A nanobody against a cyanobacterial plasmid stabilization protein

The target is a plasmid stabilization system protein from Cyanophyceae, possibly a single domain of it: MEVQFSKRAVRFLKKQDAKTADRIRQKILQLQSMLEVEGVIPFNELDIKKLKGQWDGYFRLRIGQIRVIFTVVAGEIEVLLIYDIDVRGSVYE

The starting binder is a nanobody: QVQLQESGGGLVQAGGSLRLSCAASGRTFRVLLMGWFRQAPGKEREFVAAVVWDGDNTYNADSVKGRFTISRDNAKNTVSLQMNSLKPEDTAVYYCAAYRPTGDLSADSYYWGQGTQVTVSS

Co-folded model of the target and the binder:
Amino acid sequence: MEVQFSKRAVRFLKKQDAKTADRIRQKILQLQSMLEVEGVIPFNELDIKKLKGQWDGYFRLRIGQIRVIFTVVAGEIEVLLIYDIDVRGSVYE
Amino acid sequence: QVQLQESGGGLVQAGGSLRLSCAASGRTFRVLLMGWFRQAPGKEREFVAAVVWDGDNTYNADSVKGRFTISRDNAKNTVSLQMNSLKPEDTAVYYCAAYRPTGDLSADSYYWGQGTQVTVSS
Repeated sequence: MEVQFSKRAVRFLKKQDAKTADRIRQKILQLQSMLEVEGVIPFNELDIKKLKGQWDGYFRLRIGQIRVIFTVVAGEIEVLLIYDIDVRGSVYE
Repeated sequence: QVQLQESGGGLVQAGGSLRLSCAASGRTFRVLLMGWFRQAPGKEREFVAAVVWDGDNTYNADSVKGRFTISRDNAKNTVSLQMNSLKPEDTAVYYCAAYRPTGDLSADSYYWGQGTQVTVSS
């Protein structure tokens, strides 16, 4: 399963100190690994919420004050899409 | 609630080229992934190519690598498929597709166009 980061997500990561960026990357790697092994979104193991409304089909992974907005493309293409990373989740809630 | 309209299909000789285009309309939020599938008579629909949101990351089926190039114009909300070195086995109805995010990882999750016929003669 490939992981694809939006330009916005990449910019956010570049602005973080190394420890924070590593913590975010480790959680995304954990998400990717669990998706590959179990084939389901690991709601019980990670702090993940399914979004609603305009964001139907997207999910939020929370890492402390940081929120990762993502979705998963399944079928012929298997990709974890990291749509956004920020410290404010109000736009997505 | 995304509508897709394909254009550019037709008849071409083997070794020739065609360019397909697909315009997306409807909801104005950004579509994360668009692509092309095709279906030949008596066969199941198969993946051809896709491009992710920012246009830099593309995926191609092995059967079309090196011959087909997918591209995306976010300003026009269009995706194009440049098809070079066409072969008779490329003959199919080509469908534009836009990924529709869902919570169900086991189901196909695309909006589909009506399709455009590509016929490659010997």

The site is mostly strand and loop. On the target, Val73, Ile77, Val79 and Leu81 offer a hydrophobic patch, with Glu2 and Gln4 on the first strand and Tyr58 and Tyr83 nearby. The nanobody approaches with all three CDRs and some framework. Its residues are numbered sequentially, not by an antibody scheme.

Every structure and outcome here is a computed prediction, and none comes from the bench. Each round mutates the best design so far, which I call the template.

Round one puts tyrosine in place of Asp54 in CDR2 and proline in place of Ser106 in CDR3, and the predicted outcome is a loss of engagement. Asp54 only grazes the target's Lys7, and Ser106 has no steady contact. The variant has no reliable pose, so I cannot separate the bulk of the ring from the backbone restriction of the proline.

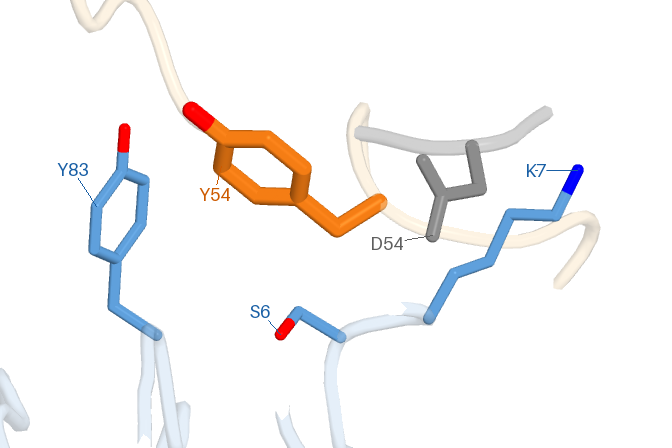
Tyrosine in place of Asp54 near target Ser6, Lys7 and Tyr83, with the old side chain gray, the new one orange and the target blue. Dashes in these pictures mark polar contacts in a single prediction; a bond that most other predictions lack is treated as absent in the text.

With tyrosine in place of Asp54 and valine in place of Tyr59, the binder of round two is predicted to underperform the template. Tyr59, in CDR2, hydrogen-bonds to the target's Glu2 and Gln4 and lies against its Glu2, Ile77 and Val79. Valine has neither the hydroxyl nor the reach, but with no dependable pose either mutation could be responsible.

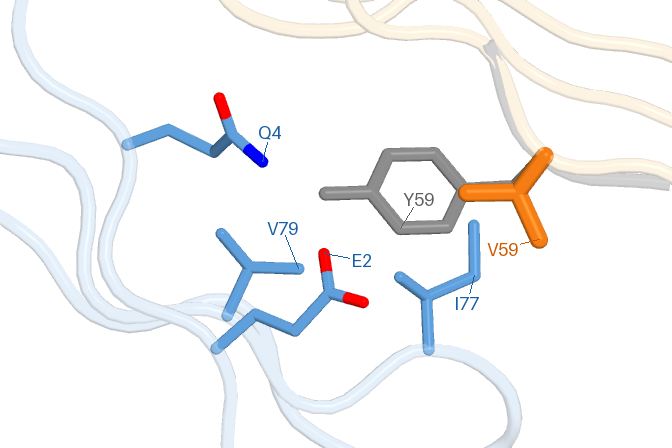
Valine in place of Tyr59, laid onto the earlier pose, with target Glu2, Gln4, Ile77 and Val79.

Round three combines phenylalanine in place of Leu32, serine in place of Thr102 and isoleucine in place of Gly103, and plausibly binds far worse in the model. Leu32 of CDR1 nestles against target Tyr58, Leu81 and Tyr83, while the CDR3 pair skims target Gly57, with Gly103 also near target Phe59. Added bulk at 32 or 103 may crowd the interface, though no trustworthy pose emerges to show it.

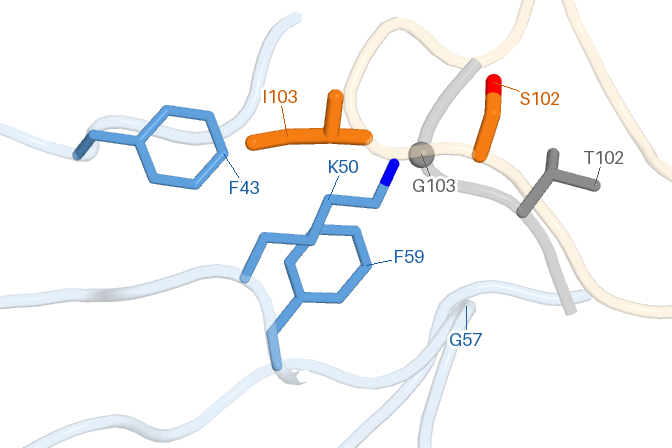
Isoleucine in place of Gly103 and serine in place of Thr102, with target Phe43, Lys50, Gly57 and Phe59.

In round four, what phenylalanine in place of Val52 does to predicted binding is reduce it. This CDR2 valine hardly reaches the target's Leu81, so a larger hydrophobe might seem to suit. Yet the complex no longer settles, which suggests the ring lacks room among its present neighbours.

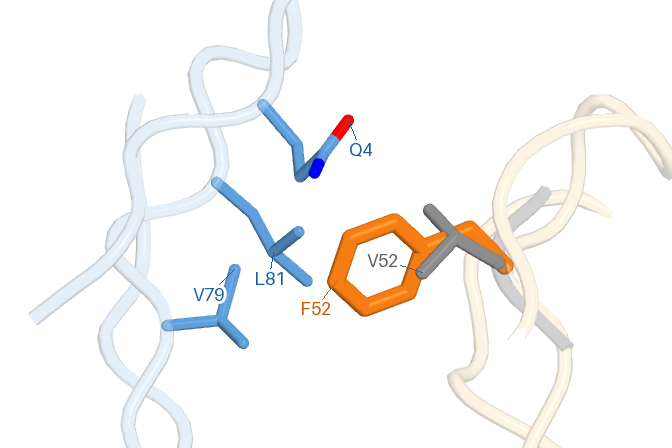
Phenylalanine in place of Val52, laid onto the earlier pose, with target Gln4, Val79 and Leu81.

Round five has tyrosine in place of Asp54, phenylalanine in place of Tyr99 and serine in place of Thr102, and the computed result is a large loss. Tyr99 in CDR3 rests on target Val73 and hydrogen-bonds to the backbone of target Val72. Removing its hydroxyl may matter, but there are two other mutations and no firm pose to judge by.

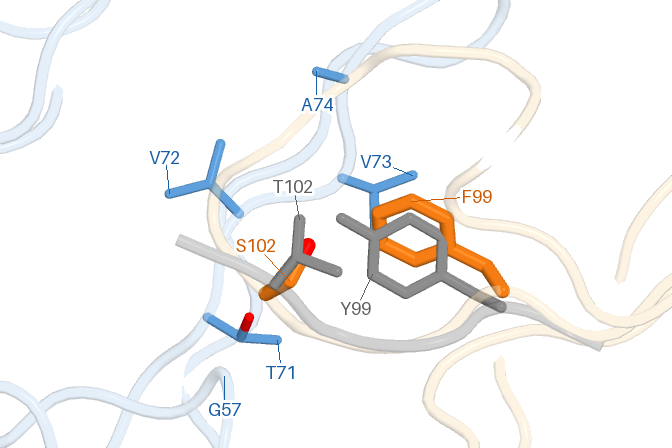
Phenylalanine in place of Tyr99 and serine in place of Thr102, laid onto the earlier pose, with target Gly57 and Thr71 through Ala74.

With phenylalanine in place of Val52 and valine in place of Tyr59, the binder of round six is predicted to outbind the template by a wide margin. Phe52 now spreads over the target's Val73, Val79 and Leu81. Val59 gives up the tyrosine's hydrogen bonds and only brushes target Glu2, Gln4 and Val79. Elsewhere, the binder's Asn57 gains packing against target Leu81 and its Thr58 backbone bonds to target Gln4, while its Phe47 loses target Glu76.

Since Phe52 alone is a loss, I infer that shrinking residue 59 makes room for the ring and lets CDR2 seat differently. Both mutations enter the template.

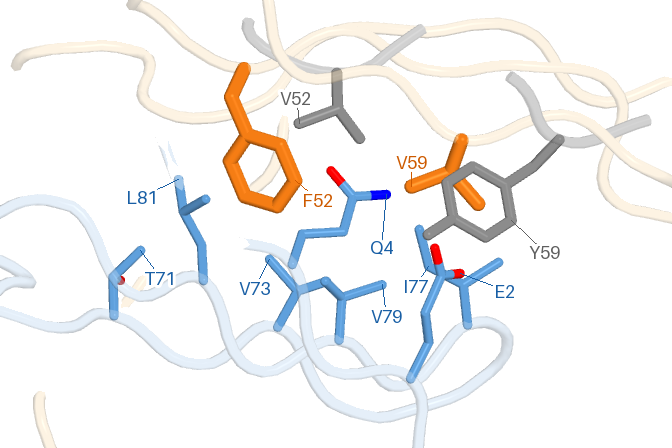
Valine in place of Tyr59 and phenylalanine in place of Val52, with target Glu2, Gln4, Val73, Ile77, Val79 and Leu81.

Round seven tries tyrosine in place of Asp54 by itself, and the modelled binder plausibly binds far worse. The aspartate lightly touches target Ser6 and Tyr83, and the tyrosine variant finds no convincing pose. This template apparently cannot accommodate the ring, though the contacts do not say why.

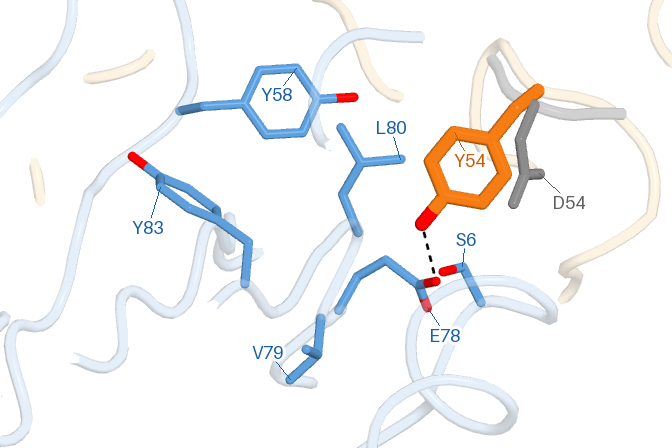
Tyrosine in place of Asp54, with target Ser6, Tyr58, Glu78, Val79, Leu80 and Tyr83.

The effect of asparagine in place of Arg30, in round eight, is to improve predicted binding. The CDR1 arginine hydrogen-bonds to the backbone of the target's Gln54, whereas the asparagine makes no lasting contact. The contacts do not explain the gain, although holding a long, flexible side chain still may cost more than that bond repays. Asn30 is carried forward.

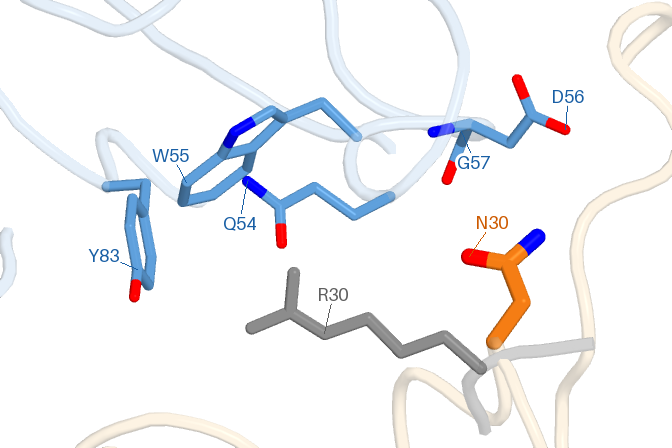
Asparagine in place of Arg30, with target Gln54, Trp55, Asp56, Gly57 and Tyr83.

Round nine puts phenylalanine in place of Leu33, and the outcome for predicted engagement is a large loss. This CDR1 leucine sits against the target's Ile77, and the variant cannot be placed with confidence. The space probably fits a leucine too closely to take a rigid ring.

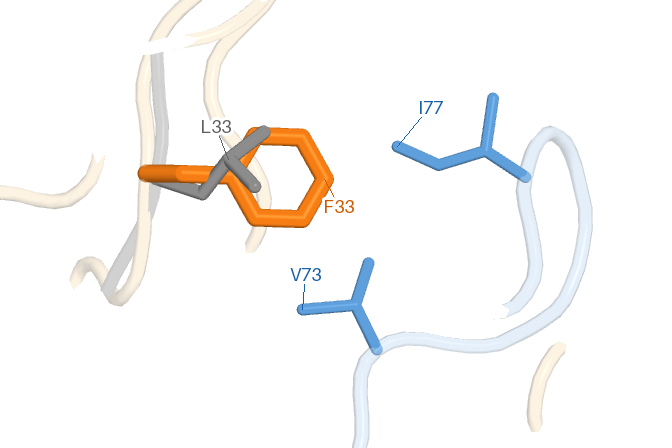
Phenylalanine in place of Leu33, laid onto the earlier pose, with target Val73 and Ile77.

With tyrosine in place of Asp54, glutamine in place of Asp104 and serine in place of Ala107, the binder of round ten is expected to outbind the template. Asp54 by now leans on target Tyr83, and Tyr54 extends this to target Tyr58, a natural aromatic pairing. Neither CDR3 position has a steady contact before or after.

The tyrosine's contacts are attractive, but it cannot take sole credit. Its different fate from round seven could reflect Asn30, the CDR3 mutations, or both. All three mutations join the template.

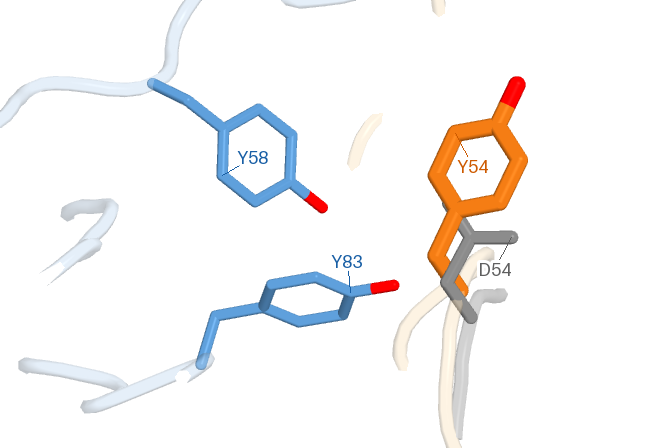
Tyrosine in place of Asp54, with target Tyr58 and Tyr83.

Round eleven brings proline in place of Asn30, alanine in place of Gly103 and arginine in place of Tyr110, and plausibly binds far worse by prediction. Asn30 just grazes target Asp56, and Gly103 target Lys50 and Phe59. Tyr110 in CDR3 has much more to lose, lying along the target's Ala74, Gly75 and Glu76 and hydrogen-bonding to the backbone of its Ala74 and Ile77. That makes the arginine my suspect, but it is not isolated and the pose is unreliable.

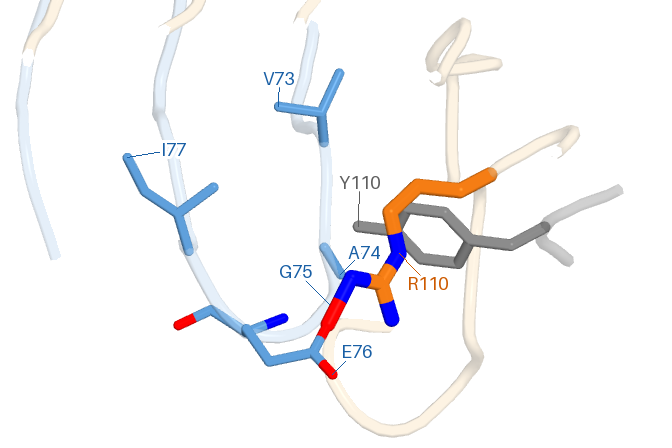
Arginine in place of Tyr110, with target Val73 through Ile77.

In round twelve, glycine in place of Asn30, valine in place of Gly103 and valine in place of Leu105 together cut predicted binding sharply. Gly30 has no steady contact, and Val103 meets target Lys50. Leu105 covers target Val40, Ile41 and Val72; the shorter valine keeps Val72 but trades the others for target Gly39 and Ala74. The binder's Tyr54 also gains contacts with target Gln54 and Trp55. These additions may not make up for poorer hydrophobic burial at 105, though the blame cannot be divided.

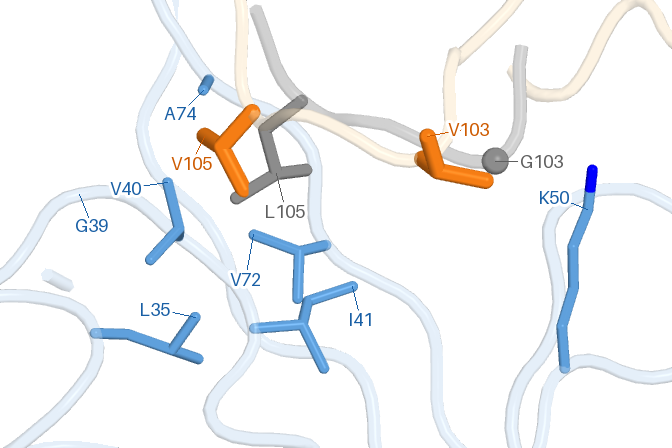
Valine in place of Leu105 and of Gly103, with target Gly39, Val40, Ile41, Lys50, Val72 and Ala74.

Round thirteen puts glutamate in place of Ser109, and the predicted outcome is essentially no change. Neither side chain at this CDR3 position holds onto the target, so the charge probably just faces solvent. The template keeps serine.

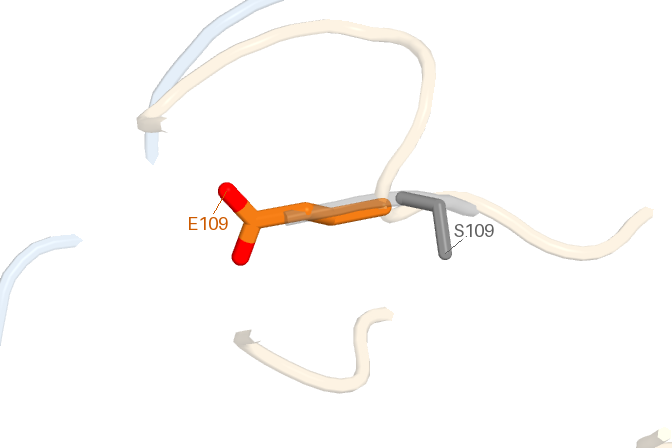
Glutamate in place of Ser109, with no target residue close enough to draw.

With serine in place of Phe29, the binder of round fourteen roughly matches the template in predicted binding. Neither version of this CDR1 residue has a steady target contact. The binder's Leu105 picks up target Ala74 while its Tyr99 loses a hydrogen bond to that residue's backbone, changes that may offset each other. Phe29 stays.

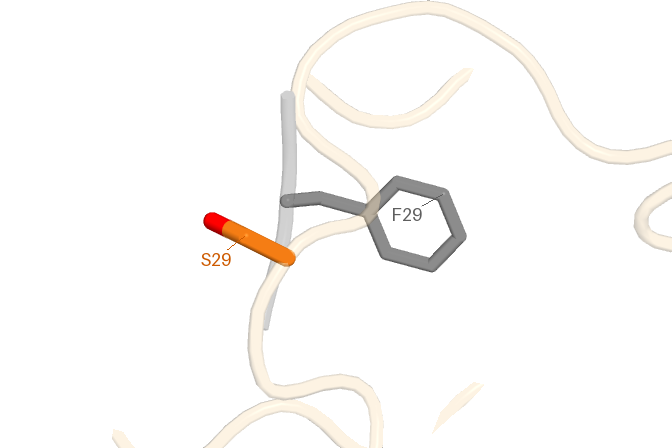
Serine in place of Phe29, with no target residue close enough to draw.

Round fifteen has serine in place of Gln104 and arginine in place of Leu105, and plausibly binds worse in the model. Position 104 stays out of contact. Arg105 abandons target Val40, Ile41 and Val72, and the binder's Tyr99 loses its bond to the backbone of target Ala74. A charged side chain suits that greasy patch poorly, so I lean toward the arginine as the cause.

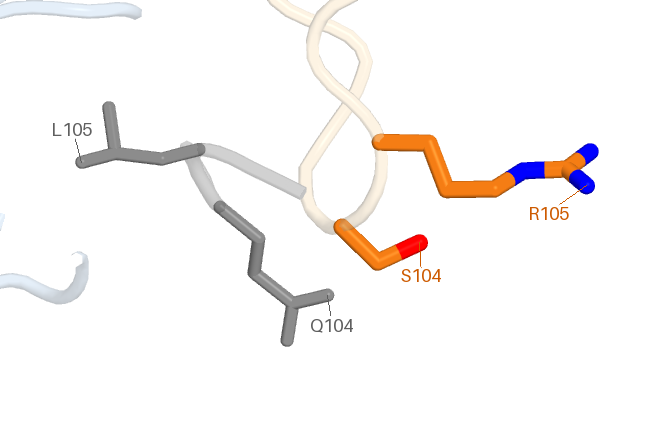
Arginine in place of Leu105 and serine in place of Gln104, with the old binder laid onto the new pose and no target residue close enough to draw.

What aspartate in place of Gly103 does to predicted binding in round sixteen is essentially nothing. Where glycine only skims, aspartate forms a salt bridge with target Lys50 and rests on target Phe59. The binder's Pro101 gains target Asp56, and its Tyr110 loses target Gly75. The salt bridge may merely repay the cost of desolvating the charges. The position evidently can hold a side chain, but the template retains glycine.

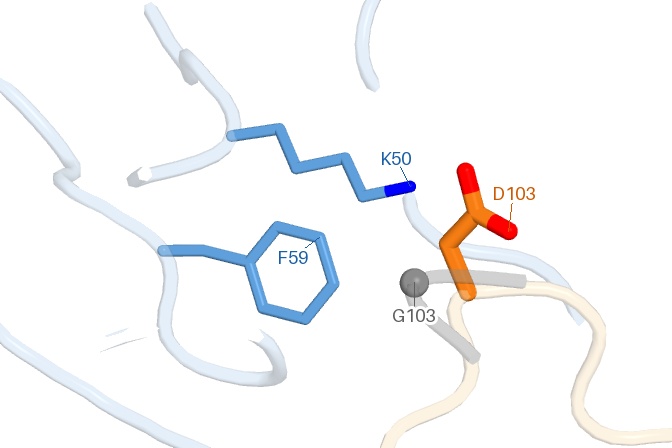
Aspartate in place of Gly103, with target Lys50 and Phe59.

Round seventeen puts glutamine in place of Asn57, and the computed outcome is a loss of engagement. The CDR2 asparagine hydrogen-bonds to target Gln4 and the backbone of target Phe5. Glutamine touches Gln4 and keeps the packing on target Leu81, but makes neither bond, presumably because the extra methylene misplaces its amide. The binder's Tyr54 gains target Gln54, while its Leu33 loses target Ile77 and its Tyr99 the bond to target Ala74.

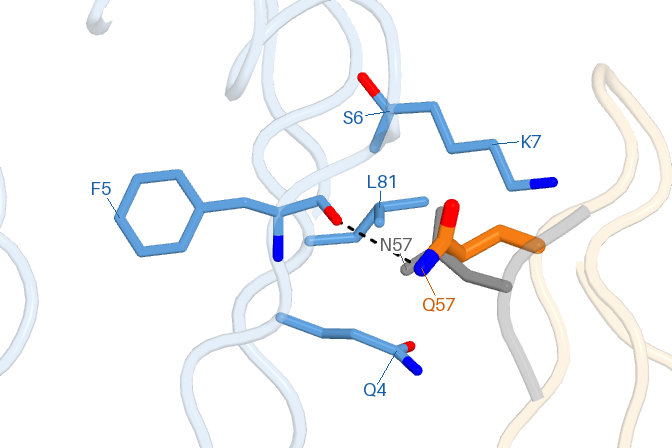
Glutamine in place of Asn57, with target Gln4, Phe5, Ser6, Lys7 and Leu81.

With leucine in place of Asp108, the binder of round eighteen is predicted to underperform the template. The CDR3 aspartate brushes target Val72, and the leucine merely brushes target Ala74. The damage appears indirect: the binder's Tyr110 loses its packing and hydrogen bond to target Ala74, and its Leu33 loses target Ile77. Asp108 may help hold the loop in shape.

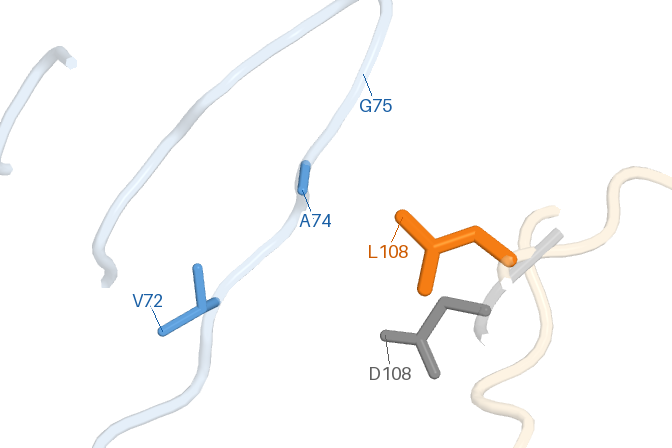
Leucine in place of Asp108, with target Val72, Ala74 and Gly75.

The best design is therefore the one from round ten, carrying Asn30, Phe52, Tyr54, Val59, Gln104 and Ser107. Its interface is confidently modelled, and it is predicted to bind far better than the start.

Its sequence is: QVQLQESGGGLVQAGGSLRLSCAASGRTFNVLLMGWFRQAPGKEREFVAAVFWYGDNTVNADSVKGRFTISRDNAKNTVSLQMNSLKPEDTAVYYCAAYRPTGQLSSDSYYWGQGTQVTVSS

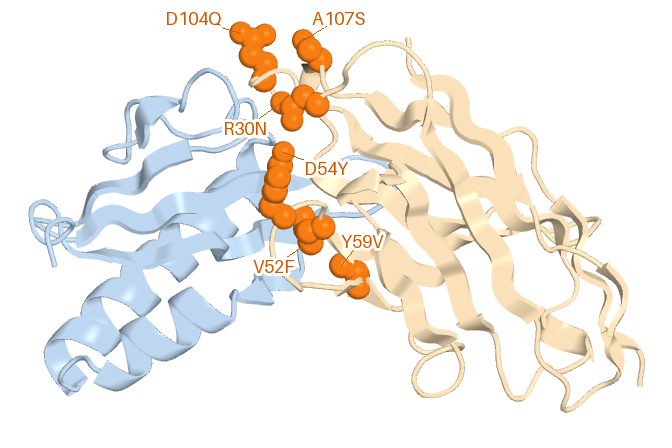
The final complex, with the target pale blue, the binder pale orange and the side chains that differ from the start as orange spheres.

The predictions favor a binder that covers the target's Val73, Val79 and Leu81 with an aromatic at 52, paired with a small side chain at 59. Around that core they favor leucine at 33 against target Ile77, and a short amide at 57 to bond with the target's first strand. The best model also sets Leu32 and Tyr54 against target Tyr58, though the tyrosine succeeds in only one of the backgrounds tried.

In CDR3, they favor leucine at 105 for target Val40, Ile41 and Val72, and tyrosines at 99 and 110 that both pack and bond to the backbone around target Ala74. The framework contributes too, with Phe37, Phe47 and Trp112 against target Glu76 or Ile77, and Arg45 forming a salt bridge to Glu76.

The predictions argue against a ring at 33, a ring at 52 while 59 is still tyrosine, a longer amide at 57 and leucine at 108. They prefer asparagine to arginine at 30 and, less cleanly, discourage shortening or charging 105. An added polar contact at the rim, such as the salt bridge from 103, need not improve predicted binding at all.